Reshaping a minibinder for a Clostridium BclA C-terminal domain-containing protein

The target, a BclA C-terminal domain-containing protein from Clostridium: MSNEMCNECNHCITSREAELSSPQLQNVFAGNPLYLGLAIVGGQGPSIIYDVTGNLFLNRGLYLVSYSTSAVWTTTPYGTNEAIIGLTLNNVLLADSVSQVEIPPQTTDVGPVPFKLNLAKTILVRVTSNYSRLKLVNESNQVMGFVNTVLTLVKLD

The starting binder, a 68-residue helical miniprotein: MTDAEALYIIRKYVDPFADDAQKEPDDEEVWQGLAAYARFRFGIATPEDRERVEKLARRIIAFVERQQ

Computed backbone of the complex, before any changes:
Amino acid sequence: MSNEMCNECNHCITSREAELSSPQLQNVFAGNPLYLGLAIVGGQGPSIIYDVTGNLFLNRGLYLVSYSTSAVWTTTPYGTNEAIIGLTLNNVLLADSVSQVEIPPQTTDVGPVPFKLNLAKTILVRVTSNYSRLKLVNESNQVMGFVNTVLTLVKLD
Amino acid sequence: MTDAEALYIIRKYVDPFADDAQKEPDDEEVWQGLAAYARFRFGIATPEDRERVEKLARRIIAFVERQQ
């Protein structure tokens, strides 16, 4: 046990982990980040800071990142047959973070066909620059509905 | 400046500021400002956080002025 007191959140143990949860339906434009909420203690420390607008600010390190959400139908289903979600780091898509599912064919005769399909991934993310921004992003080519969005982040080093 | 002004500046410009700040060595003042900003957004800011957000806001203003 160290006798030094943590007098800044930069080195607090709670700064090494976050769980963010947004259960409510959100309609997210193509290319926009999902809102993650913040339902737990954490994510306010020096290694992991969530700014509420979609950015998780991270310092250099190795992170275990896990997300889960459910894609749901929207009123504008045409032009896509997939729901796609992924993580971006500094606006660059992390290819190994991508999750996608095919959605039911949509028709004009009866309107949207309801669906609720899970998208989830767990990956390791190496962050090489301080002040990096991690986002969970709708990578589909159209607006998509999401419910029950959860993201868990743990700094391993 | 006022707390409201500082928070507005950070909210508006922090993302491009962060990209630029990555070009420089790690700076504790920036991290303290980001953490203080987050605490303001969650309604748990301390009196010390007022100075932290003001310092970050002033650095962001300098960054924005360099883009002119």
């Amino acid at each position: 046990m160290s006798n030094e007191m943590c007098n800044e959140c930069n080195h607090c143990i709670t700064s090494r982990e976050a769980e963010l949860s947004s259960p409510q339906l959100q309609n997210v434009f193509a290319g926009n980040p999902l809102y993650l909420g913040l339902a737990i203690v954490g994510g306010q420390g020096p290694s992991i800071i969530y700014d509420v607008t979609g950015n998780l600010f991270l310092n250099r390190g190795l992170y275990l990142v896990s997300y889960s959400t459910s894609a749901v139908w929207t009123t504008t289903p045409y032009g896509t047959n997939e729901a796609i979600i992924g993580l971006t780091l500094n606006n660059v898509l992390l290819a190994d973070s991508v999750s996608q599912v095919e959605i039911p064919p949509q028709t004009t005769d009866v309107g949207p066909v309801p669906f609720k399909l899970n998208l989830a991934k767990t990956i390791l993310v190496r962050v090489t620059s301080n002040y990096s921004r991690l986002k969970l992003v709708n990578e589909s080519n159209q607006v998509m509905g999401f419910v029950n969005t959860v993201l868990t982040l743990v700094k391993l080093d | 400046m006022t707390d409201a002004e500082a928070l507005y500046i950070i909210r508006k410009y922090v993302d491009p500021f962060a990209d630029d700040a990555q070009k420089e060595p790690d700076d504790e003042e920036v991290w303290q400002g980001l953490a203080a900003y987050a605490r303001f957004r969650f309604g748990i800011a301390t009196p010390e956080d007022r100075e932290r957000v003001e310092k970050l806001a002033r650095r962001i203003i300098a960054f924005v002025e360099r883009q002119q």

The site spans strands and loops of the target. Binder helix 1 meets target Phe57, Tyr131 and Arg133, while helix 2 lies across target Ile49, Asp51, Val52, Phe57 and Tyr131. Every structure and outcome here is a computed prediction, untested by experiment. Each variant makes swaps in the incumbent, the best binder so far, and is compared with it.

Do Asp15→Trp, Ala21→Met and Gln32→Leu help or harm predicted binding? They harm it greatly, and the variant has no reliable placement. Binder Asp15 forms a salt bridge with target Arg133, which bulky, uncharged tryptophan cannot replace. Methionine may also crowd target Tyr131, where Ala21 rests, while Gln32 has no steady contact. Any of the three could contribute.

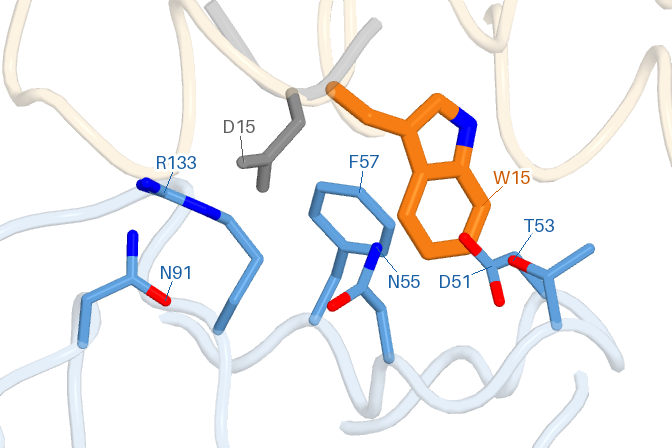
Asp15→Trp, laid onto the incumbent's pose near target Asn91 and Arg133, with the old side chain gray, the new one orange and target residues blue. Only one of the repeated predictions is pictured each time, with dashes for its possible hydrogen bonds; the description keeps to bonds found in a majority of the models.

Could Ala18→Ile with Leu34→Gln cost the binder some grip? Yes, the predicted grip loosens sharply, and the pose becomes uncertain. In the incumbent, Ala18 touches target Arg133 and Leu34 lies against target Phe57. A polar amide is plausibly a poor substitute for leucine beside that aromatic ring.

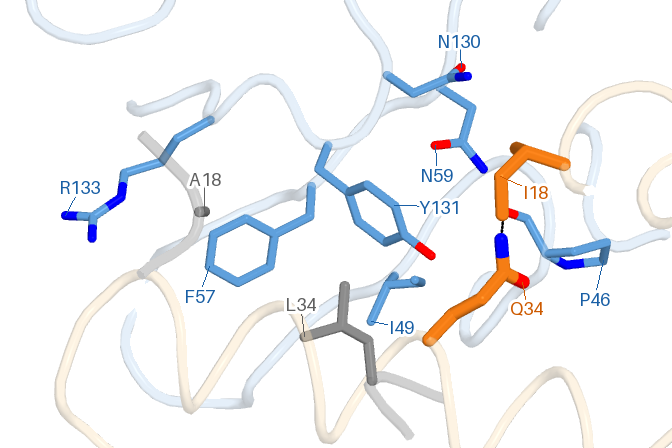
Leu34→Gln and Ala18→Ile near target Phe57, Tyr131 and Arg133.

Is the predicted effect of Ala18→Ile, Trp31→Tyr and Phe42→Ile positive, negative or null? Negative. Tyr31 hydrogen-bonds to the backbone of target Pro46 and Ser47 but gives up tryptophan's contacts with target Phe57, Leu58 and Asn130. Ile42 only grazes phenylalanine's former partners. Binder Ile18 and Leu34 reach target Tyr131, while Ala21 and Gln22 stop packing against it. Since a pose survives with Ile18, Leu34→Gln looks the likelier problem in the previous variant.

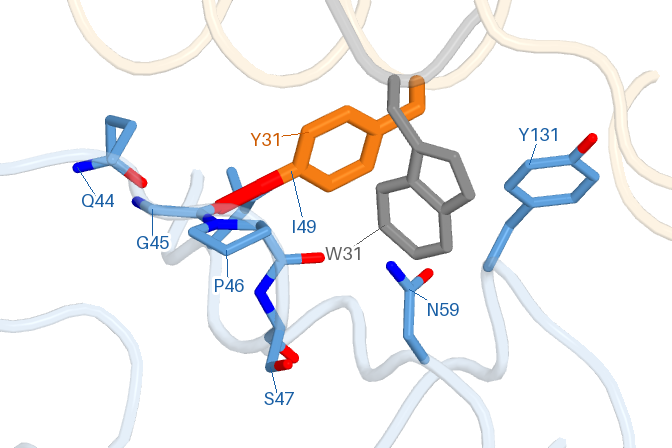
Trp31→Tyr near target Pro46, Ser47, Ile49 and Tyr131.

True or false: Leu34→Phe, Ala35→Ser and Arg52→Leu would boost predicted affinity. False; it falls steeply, with no dependable pose. Phenylalanine may be too large for Leu34's place against target Phe57, and serine brings a hydroxyl to where Ala35 meets nonpolar target Ile49. Binder Arg52, in helix 3, has no steady target contact.

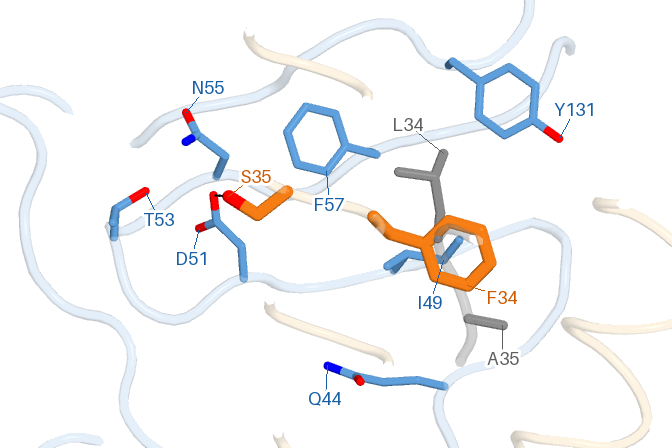
Leu34→Phe and Ala35→Ser near target Ile49, Phe57 and Tyr131.

Do Asp20→Glu and Phe42→Gln help or harm modelled binding? They help greatly, and this variant becomes the incumbent. Binder Phe42 lies against target Leu38, Gln44 and Val52, whereas glutamine hydrogen-bonds to the backbone of target Tyr50. Binder Asp15 adds a backbone hydrogen bond to target Arg133, and Arg41 reaches target Asp51. Position 20 has no steady contact either way, so satisfying the target's backbone is the more natural explanation, though neither swap is tested alone.

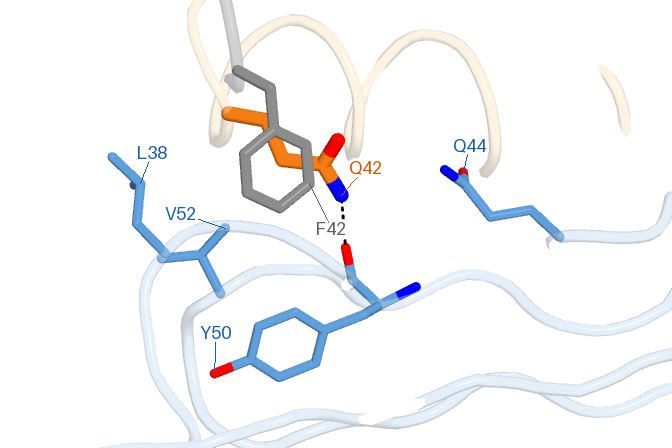
Phe42→Gln near target Leu38, Gln44, Tyr50 and Val52.

Could Val30→Thr with Gln42→Asn weaken the hold? Yes, the predicted hold is much weaker, and no clear pose emerges. Asparagine keeps the amide but is one carbon shorter, perhaps too short to reach the backbone of target Tyr50. Threonine keeps valine's shape but sets a hydroxyl against the ring of target Tyr131.

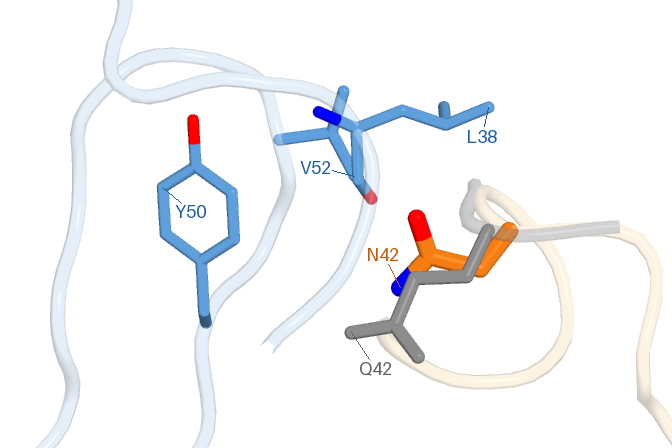
Gln42→Asn, laid onto the incumbent's pose near target Tyr50 and Val52.

Is the computed effect of Ala35→Pro and Ala62→Glu positive, negative or null? Strongly negative. Pro35 still touches target Ile49, and position 62 stays off the interface. Binder Arg11 and Arg41 gain target Thr53, while Trp31 loses target Leu58. These small shifts hardly explain the drop; proline, lacking a backbone NH, may strain helix 2.

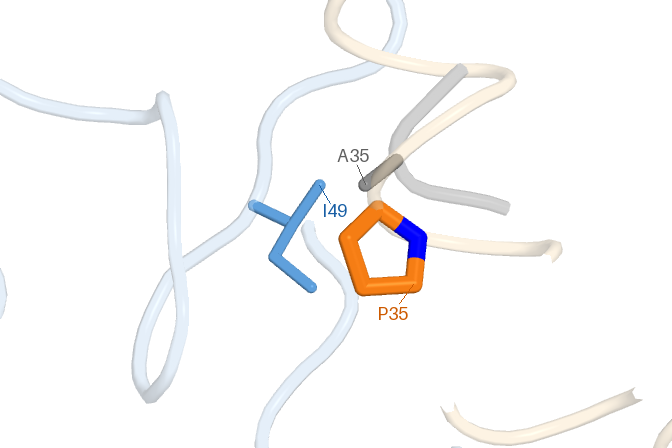
Ala35→Pro beside target Ile49.

True or false: Val30→Ala with Leu34→Arg would raise expected affinity. False; it drops heavily, and the binder's position is unresolved. In the incumbent, both residues contact target Tyr131, and Leu34 also meets target Phe57. Alanine covers less surface and arginine brings a charge between the rings, probably spoiling this hydrophobic patch.

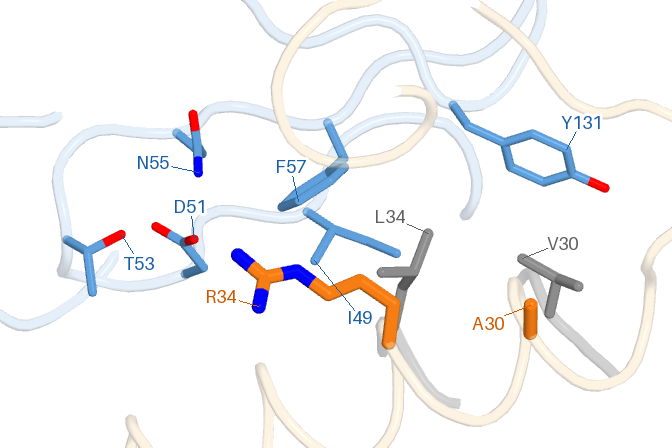
Leu34→Arg and Val30→Ala, laid onto the incumbent's pose near target Phe57 and Tyr131.

Do Arg11→Ser and Gln32→Arg help or harm predicted binding? Neither, really, so the incumbent stays. Neither binder position contacts the target steadily before or after, which may be why such changes in size and charge matter little.

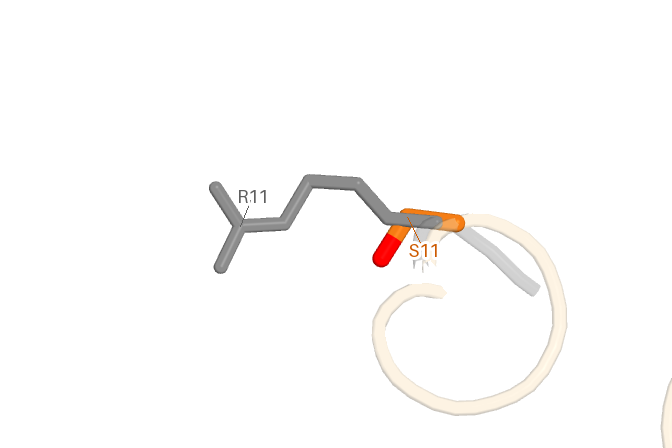
Arg11→Ser, with no target residue close enough to draw.

Could Val14→Trp, Leu34→Met and Ala35→Glu cost some grip? Yes, the modelled grip loosens greatly, leaving no trustworthy pose. Binder Val14 and Leu34 both touch target Phe57, where tryptophan may not fit and flexible methionine may sit less snugly. Glutamate puts a charge beside target Ile49. Their separate effects are unknown.

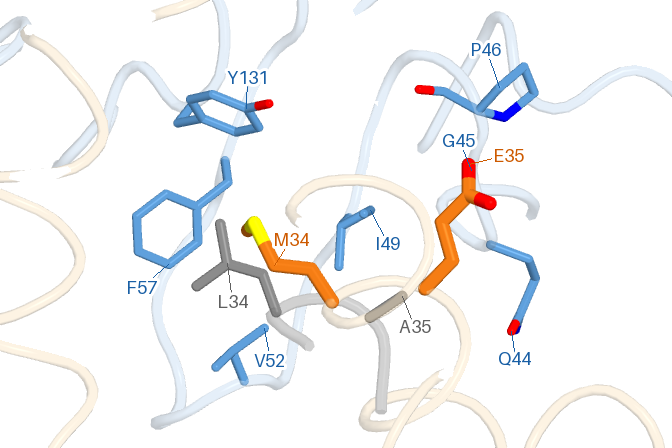
Leu34→Met and Ala35→Glu near target Ile49, Phe57 and Tyr131.

Is the predicted effect of Gln32→Asn and Ala38→Gly positive, negative or null? Positive, and both swaps enter the incumbent. Position 32 still has no steady contact, and Gly38, like alanine, only brushes target Ile49, Tyr50 and Asp51. The gains lie nearby: binder Tyr37 meets target Phe57, Arg39 hydrogen-bonds to the backbone of target Gln44, and Gln42 reaches target Ile40. Removing a methyl group may let helix 2 settle closer, though Asn32 could contribute.

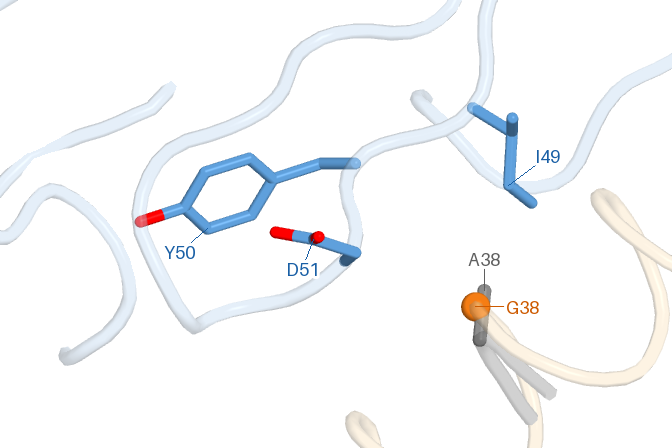
Ala38→Gly near target Ile49, Tyr50 and Asp51.

True or false: Ala4→Ser with Val14→Ile would boost computed affinity. False; it stays about level, and neither swap is kept. Isoleucine preserves valine's branched, nonpolar contact with target Phe57, and binder position 4 stays clear of the target.

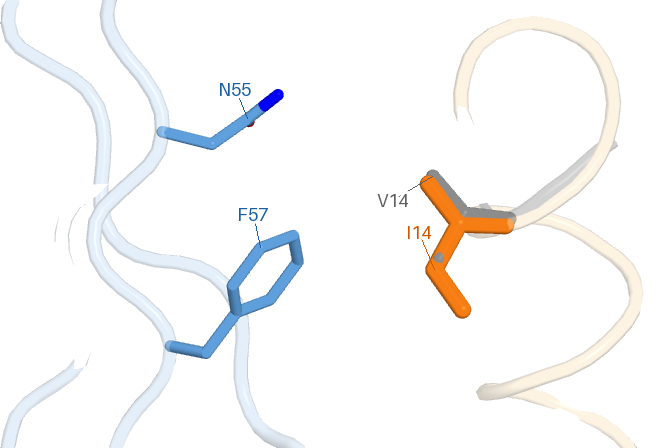
Val14→Ile near target Asn55 and Phe57.

Do Arg11→Met, Ala21→Phe and Gln22→Glu help or harm expected binding? They harm it badly, and the docking becomes unreliable. Binder Gln22 hydrogen-bonds to target Ser132 and the backbone of target Asn130 and Tyr131; glutamate lacks its side-chain donor. Phenylalanine may overfill Ala21's space against target Tyr131, and methionine replaces an arginine that by now touches target Thr53.

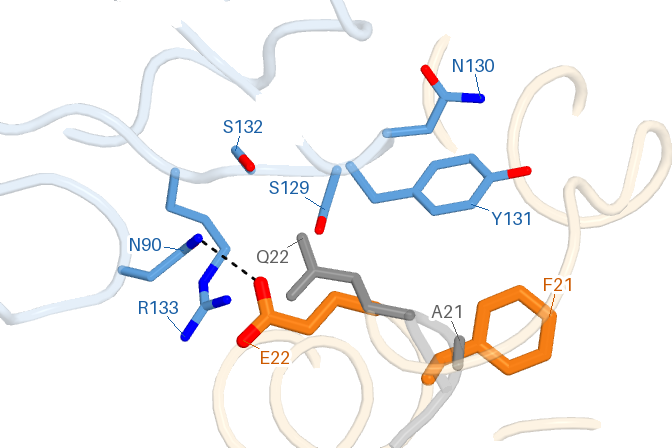
Gln22→Glu and Ala21→Phe near target Asn130, Tyr131 and Ser132.

Could Ala4→Ser, Val14→Ile and Ile44→Asn loosen the grip? No, the predicted grip is much as before, and the incumbent stays. The first two swaps behave as they did earlier. In a binder loop, Asn44 only skims target Gln44, which isoleucine rests against, suggesting that this contact contributes little.

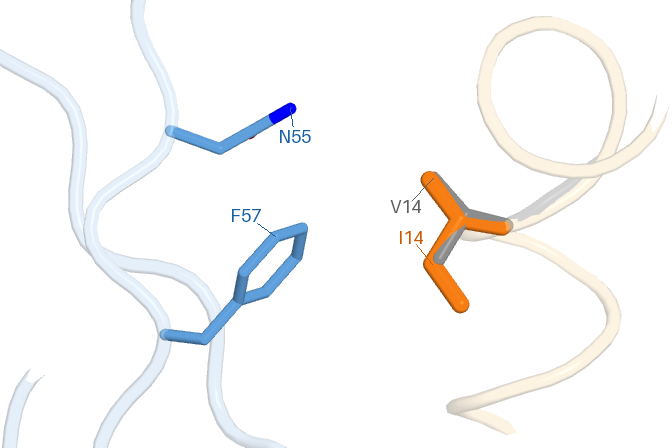
Val14→Ile beside target Asn55 and Phe57.

Is the modelled effect of Thr2→Ser, Val14→Ile and Val53→Thr positive, negative or null? Positive, and all three are carried forward. Ile14 keeps the contact with target Phe57, binder positions 2 and 53 have no steady partners, and binder Arg41 gains target Thr53. Since Ile14 appears in two level variants, the distant swaps or the combination may be responsible; the contacts leave the gain largely unexplained.

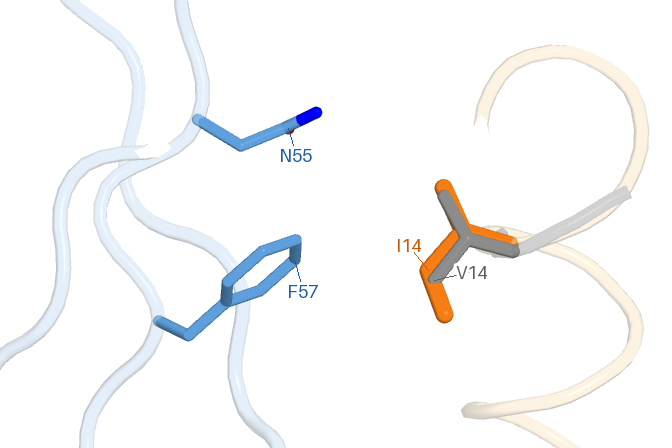
Val14→Ile shown with target Asn55 and Phe57.

True or false: Arg11→Lys with Asp15→Ala would raise predicted affinity. False; it falls sharply. Binder Asp15 forms salt bridges with target Arg133 and Lys135 and hydrogen-bonds to target Asn91. Alanine keeps only a backbone hydrogen bond and packing with Arg133, and Lys11 scarcely reaches arginine's partner, target Thr53. Binder Ala18 also loses target Arg133, and Gln22 loses its bonds to target Asn130 and Ser132. The missing carboxylate is the likeliest cause, though it is not isolated.

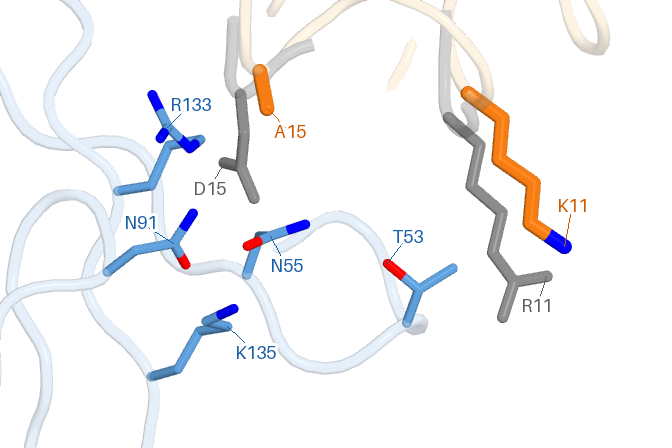
Asp15→Ala and Arg11→Lys near target Thr53, Asn91, Arg133 and Lys135.

The best design carries Thr2→Ser, Val14→Ile, Asp20→Glu, Gln32→Asn, Ala38→Gly, Phe42→Gln and Val53→Thr. It has a confidently modelled interface and is predicted to bind far better than the start.

Its sequence: MSDAEALYIIRKYIDPFADEAQKEPDDEEVWNGLAAYGRFRQGIATPEDRERTEKLARRIIAFVERQQ

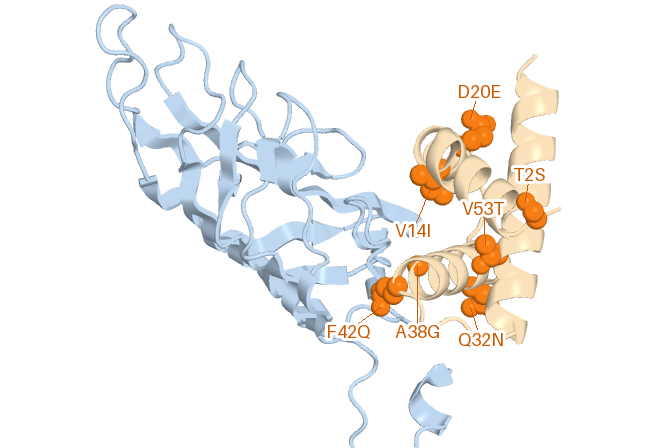
The final complex, with the target pale blue, the binder pale orange and side chains that differ from the start as orange spheres.

What does this target want from a binder? The predictions, drawn from combined swaps, favor a hydrophobic center with well-matched polar edges. Binder Trp31, Leu34, Val30 and valine or isoleucine at 14 together cover target Ile49, Phe57 and Tyr131. Small residues suit the spots close by: alanine at 21 and 35, and glycine at 38.

At the edges, the predictions favor acidic binder residues at 15 and 19 facing target Arg133, with Asp15 also reaching target Lys135. They favor glutamine at 22 and 42, whose long amide side chains can hydrogen-bond to the target's backbone. They argue against removing the charge at 15, adding bulk at 21, replacing Leu34, shrinking Trp31, shortening Gln42, or placing proline or polar groups in the hydrophobic patch.